# Side-chain changes in a minibinder against an Actinomycetes primase/polymerase protein

The target was a DNA primase/polymerase bifunctional N-terminal domain-containing protein from Actinomycetes.

Target sequence: MDWLAAAAAVGPTGLLLVPAGRRWDVLLAPGHLGHRTLAVLSRMPGRARPGPVYADFGDEHVGFLVPVGTAARWVGTGLRGAGAGTWVALPHPDRPGSSGVRWLVPPDGSGALTEPVLFEPALHEAAAELFRTE

Starting binder, 75 residues: MTEEERKAKEAVREILDILDAAEPVVEAAGAEEFYEDVYELFRDESSVEGMLRAARKLRRKLDDLRNQLPPEEAQ

All structures and binding effects here were computed, and only experiments could confirm them.

## Round 1: Y to F at position 35

The binder's Y35, in helix 2, packed against the target's W87. With F in its place, predicted binding improved, and this design became the current lead. F35 kept the same contact, so the hydroxyl was probably a liability beside the largely nonpolar indole.

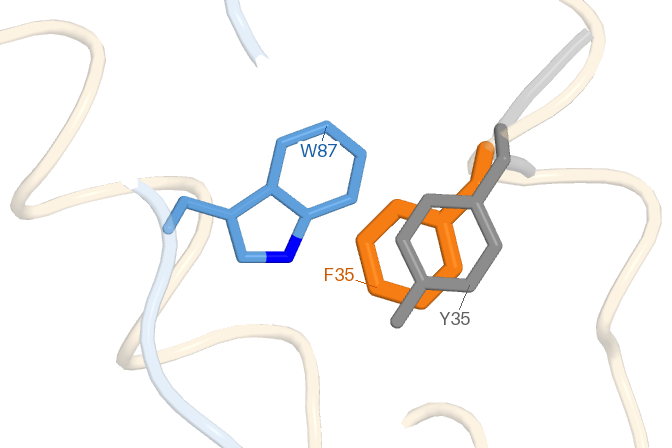
Y to F at position 35 beside target W87, with the old side chain gray, the new one orange and target residues blue. Dashes in these pictures mark polar contacts in a single prediction; some don't hold up in repeat predictions, and the text doesn't count them.

## Round 2: M to R at position 51

M51, in helix 3, rested on the target's V10 and T13. Introducing R decreased predicted affinity relative to the current lead. R51 hydrogen-bonded to T13 but left V10, and binder I15 lost target L17. A polar bond was apparently a poor trade for hydrophobic packing.

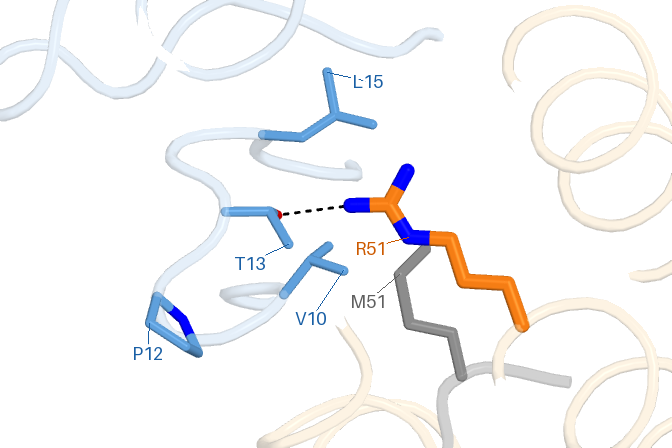
M to R at position 51, with target V10, P12, T13 and L15.

## Round 3: E to W at position 5, L to V at position 16

In helix 1, E5 grazed the target's F57, S98 and S99, while L16 packed against its L17, W87 and V88. For the binder carrying both changes, modelled association was strongly disfavored. W5 lay against F57, S99 and G100, but V16 reached only W87, and binder V12 lost F57. I suspect the shorter valine left a hollow, though the two changes were not separated.

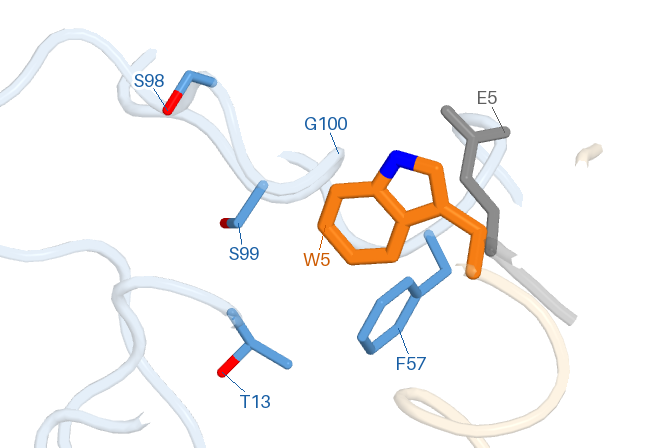
E to W at position 5, with target F57, S98, S99 and G100.

## Round 4: Y to F at position 39, M to L at position 51

Y39, in helix 2, lay on the target's A8 and A9, and M51 on its V10 and T13. Together, the changes hurt predicted binding. F39 shifted to A6, A7 and W87, while L51 only brushed P12 and T13. Either the shifted ring or the loss of V10 could have been responsible.

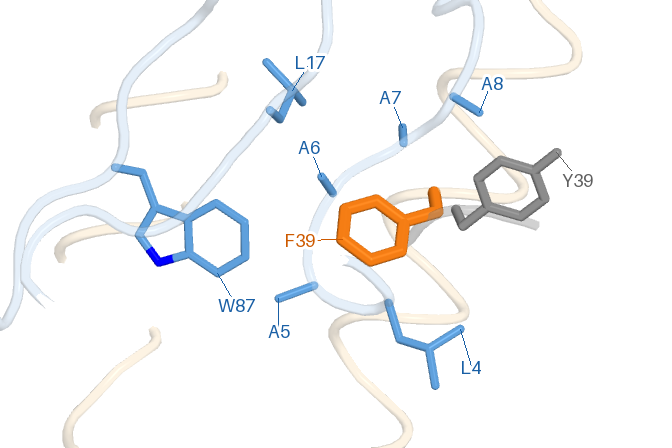
Y to F at position 39, with target A6, A7, A8 and W87.

## Round 5: E to R at position 5

E5 sat loosely beside the target's F57, S98 and S99. Reversing its charge had a neutral influence on predicted binding, so the current lead stayed. R5 hydrogen-bonded to the S98 backbone and packed against S99, contacts that were perhaps too exposed to matter.

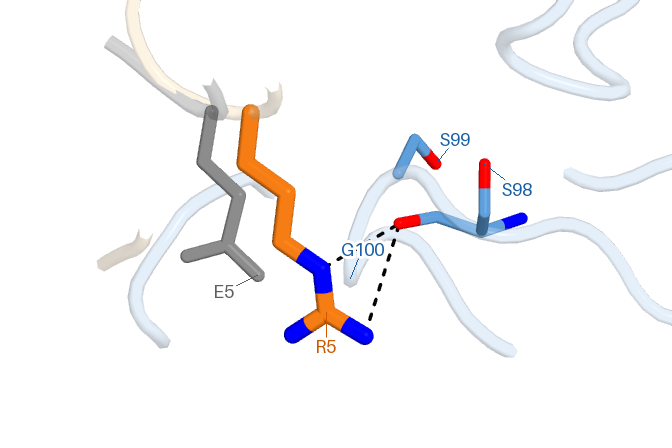
E to R at position 5, with target S98, S99 and G100.

## Round 6: L to Y at position 19

L19, in helix 1, packed against the target's L17 and W87. When Y was introduced, predicted binding weakened sharply. Y19 touched the same two residues, so the contacts alone offered no explanation. The site may have been shaped closely around leucine.

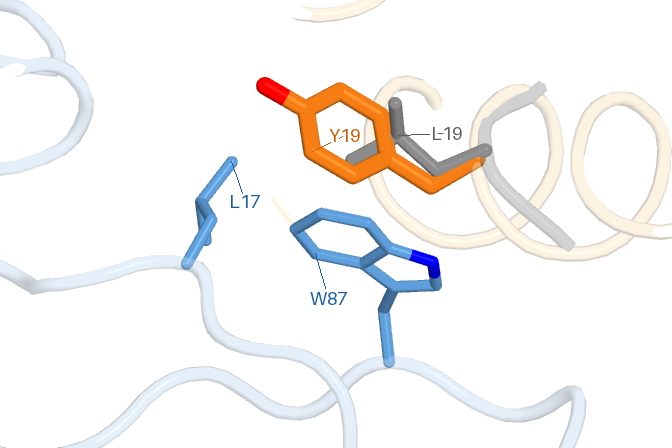
L to Y at position 19, with target L17 and W87.

## Round 7: L to I at position 19, E to D at position 23

L19 bridged the target's L17 and W87, while E23, a turn further along, packed against G85 and W87 and hydrogen-bonded to the latter. This pair of changes greatly decreased predicted affinity. I19 lost L17, D23 merely skimmed G85, and binder D20 lost both T86 and its bond to the W87 backbone. Both new side chains plausibly lacked reach, but their effects could not be separated.

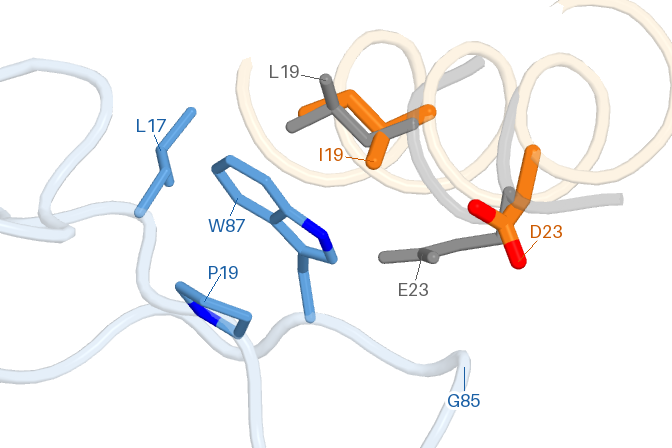
L to I at position 19 and E to D at position 23, with target L17, G85 and W87.

## Round 8: K to W at position 9

K9, in helix 1, lay against the target's F57 and formed a salt bridge with its E60. With W there, modelled association was disfavored relative to the current lead. W9 touched target L15, D56, F57 and V101, but the salt bridge was gone, and binder V12 and I15 lost F57 and L17, respectively. The bulky ring probably unseated its neighbors.

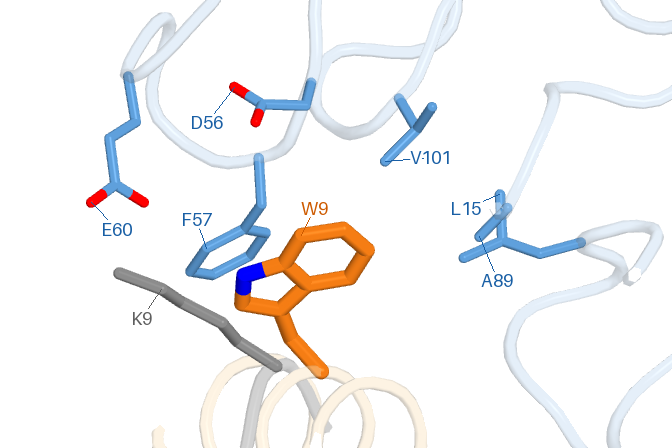
K to W at position 9, with target L15, D56, F57, E60 and V101.

## Round 9: E to Q at position 23

E23 packed against the target's G85 and W87 and hydrogen-bonded to W87. Swapping its acid for an amide hurt predicted binding. Q23 kept the hydrogen bond but lost the packing, which suggested that glutamate's charge, as well as its length, suited this spot.

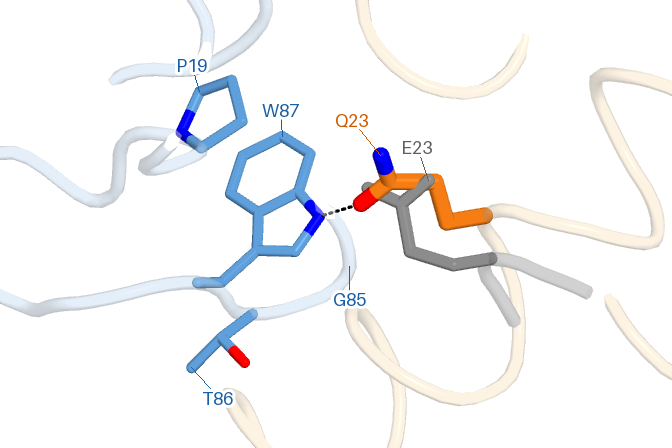
E to Q at position 23, with target G85, T86 and W87.

## Round 10: V to N at position 48

V48, in helix 3, had no lasting contact with the target. N there had essentially no effect on predicted binding and was not kept. N48 only grazed target P12, as would fit a peripheral position. Binder I15 also lost target L17, so that contact alone seemed not to be decisive.

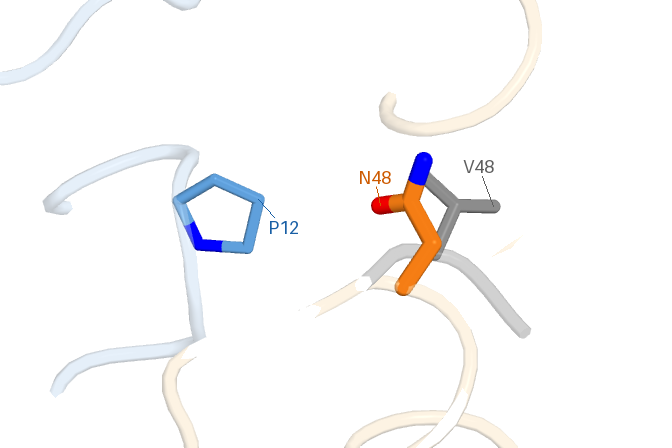
V to N at position 48, with target P12.

## Round 11: Y to R at position 39, Q to R at position 68

Y39 rested on the target's A8 and A9, while Q68, in helix 3, made no consistent target contact. With both arginines, predicted binding improved, and this became the current lead. R39 packed along A7 and A8 and hydrogen-bonded to the A6 backbone, as a long, flexible donor can along alanines that offer only backbone polar groups. R68 stayed clear of the target, making R39 the likelier contributor, though neither change was tested alone.

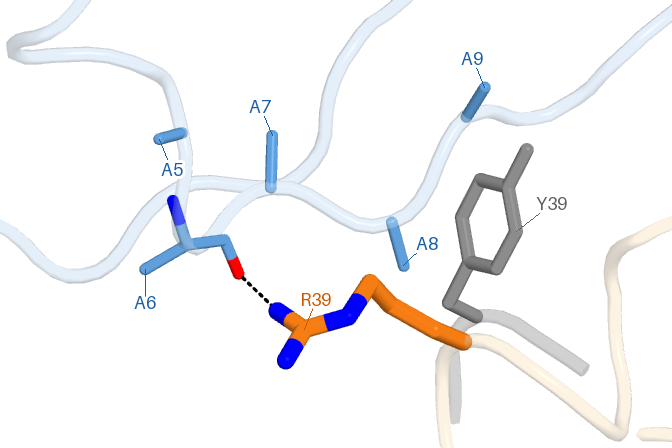
Y to R at position 39, with target A6, A7, A8 and A9.

## Round 12: F to L at position 42

F42, in helix 2, made only glancing contact with the target's A9. Introducing L increased predicted affinity, and the change was carried forward. The backbones of binder L42, R43 and E45 now hydrogen-bonded to that of target G11, and binder S46 packed against P12, although M51 lost P12. The smaller side chain probably let the two main chains draw together.

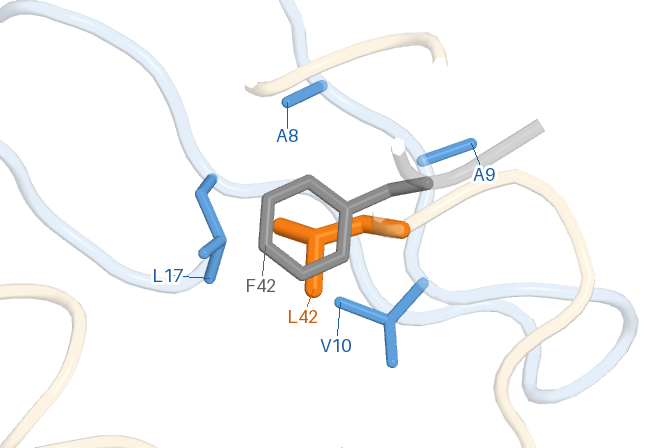
F to L at position 42, with target A8, A9, V10 and L17.

## Round 13: S to D at position 46

S46, in the loop after helix 2, packed against the target's P12. With D there, modelled association was less favorable than for the current lead. D46 scarcely reached P12, and binder R39 lost its bond to target A6. A carboxylate was likely a poor neighbor for the nonpolar proline ring.

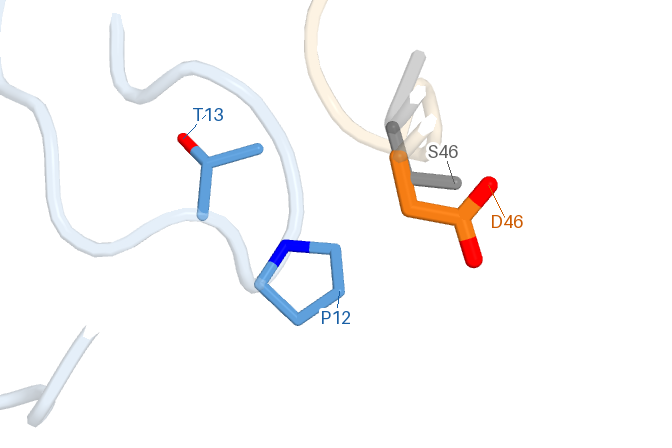
S to D at position 46, with target P12 and T13.

## Round 14: V to L at position 12, I to F at position 15

In helix 1, V12 contacted the target's L15 and F57, and I15 its L17. Enlarging both badly hurt predicted binding. L12 kept only F57, F15 stayed on L17, and binder L42 and R43 lost their bonds to target G11. Extra bulk at either position may have propped the interface open.

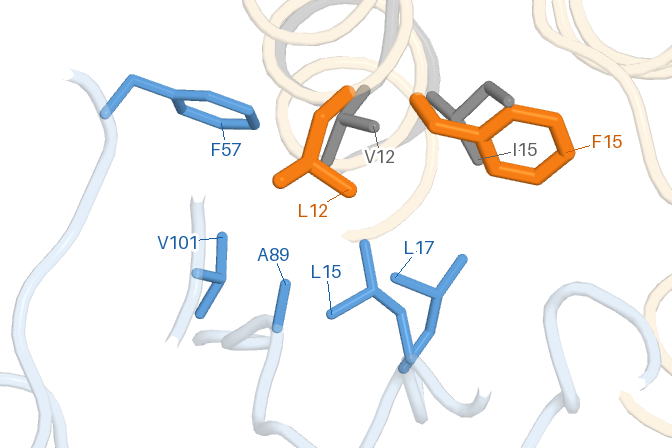
V to L at position 12 and I to F at position 15, with target L15, L17 and F57.

## Round 15: L to Y at position 19

In the current lead, L19 still packed against the target's L17 and W87. Y in this newer background strongly disfavored predicted binding. Y19 again kept both partners, but binder E23 lost target G85, and R43 and E45 lost G11. Although binder M51 gained P12 and T13, the ring seemed to have shifted the overall fit.

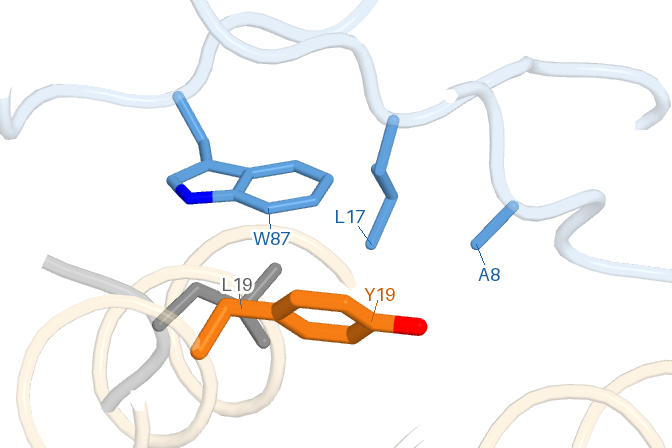
L to Y at position 19, with target A8, L17 and W87.

## Round 16: R to F at position 39

R39 hydrogen-bonded to the backbone of target A6 and lay along A7 and A8. When F replaced it, predicted binding weakened greatly. F39 packed against A7, A8 and W87 but could not make that bond, and all three backbone bonds to G11 disappeared. The arginine probably helped hold helix 2 in register.

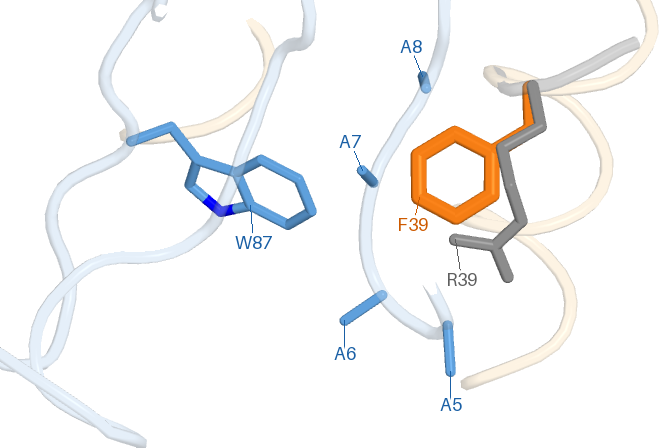
R to F at position 39, with target A6, A7, A8 and W87.

## Round 17: F to Y at position 35, L to I at position 42

F35 packed against the target's W87, and the L42 backbone bonded to its G11. Introducing both changes sharply decreased predicted affinity. Y35 kept W87 and I42 touched A8, but the three G11 bonds vanished and binder E23 lost its packing on W87. Round 1 argued against the hydroxyl, and isoleucine's branch near the backbone may have added to the cost.

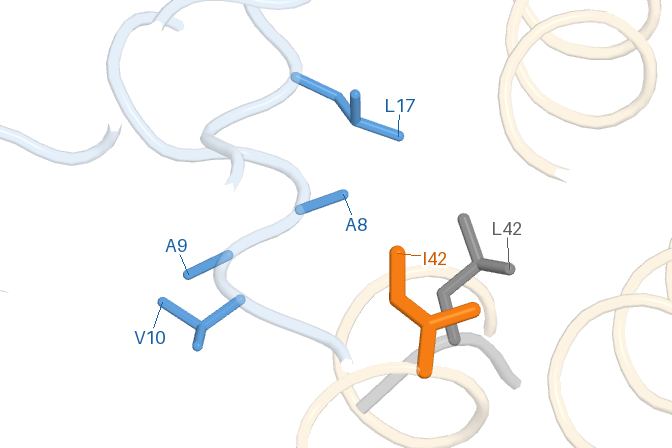
L to I at position 42, with target A8, A9, V10 and L17.

## Round 18: V to L at position 38

V38, in helix 2, just brushed the target's A8. With L there, modelled association was disfavored relative to the current lead. L38 came no further into contact with A8, while binder E23 left target G85 and formed a salt bridge with R22. These contacts did not clearly explain the decline.

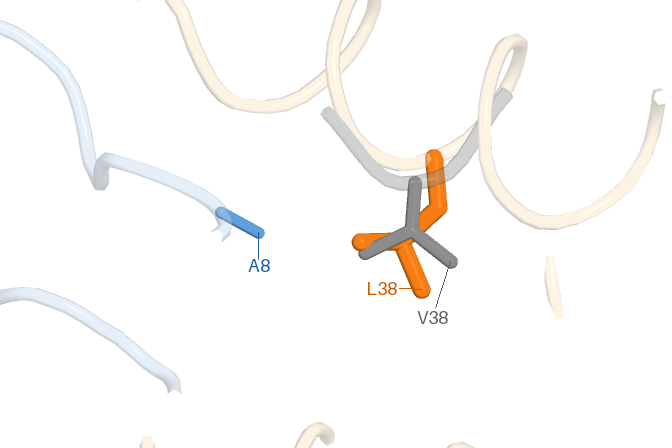
V to L at position 38, with target A8.

## The overall best design

The design from round 12 was the best, with far stronger predicted binding than the start and a confidently modelled interface. It carried Y to F at position 35, Y to R at 39, F to L at 42 and Q to R at 68.

Final binder: MTEEERKAKEAVREILDILDAAEPVVEAAGAEEFFEDVRELLRDESSVEGMLRAARKLRRKLDDLRNRLPPEEAQ

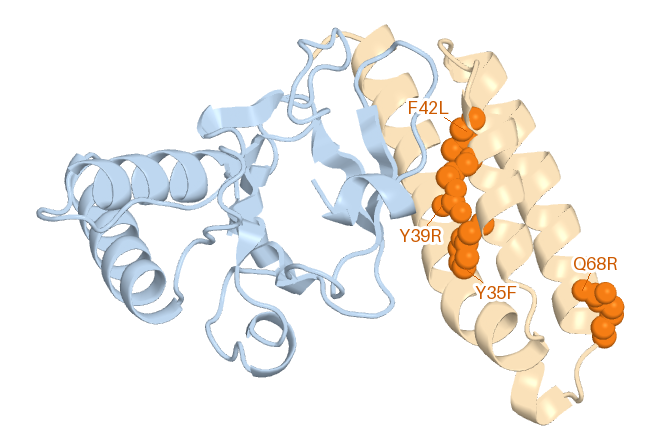
The final complex, with the target pale blue, the binder pale orange and side chains that differ from the start as orange spheres.

## What this target wants from a binder

The predictions favored closely fitted aliphatic side chains on binder helix 1, with V12, I15, L16 and L19 covering the target's L15, L17, F57, W87 and V88. Around them, they favored K9 paired with target E60, D20 bonded to the W87 backbone, and both E23 and hydroxyl-free F35 against W87.

Along the target's stretch from A6 to P12, the preferred arrangement was a long hydrogen-bond donor at binder position 39, leucine at 42 with the nearby backbone close to G11, a small neutral residue at 46, and methionine at 51 on V10. Positions 5 and 48 each tolerated a polar replacement without gain.

The models argued against aromatic rings at binder positions 9, 19, 39 and 42, new charges at 46 and 51, an amide at 23 and leucine at 38. Enlarging 12 and 15, shortening 16 or 23, and isoleucine at 19 or 42 also looked risky, though these were tried only in pairs of changes.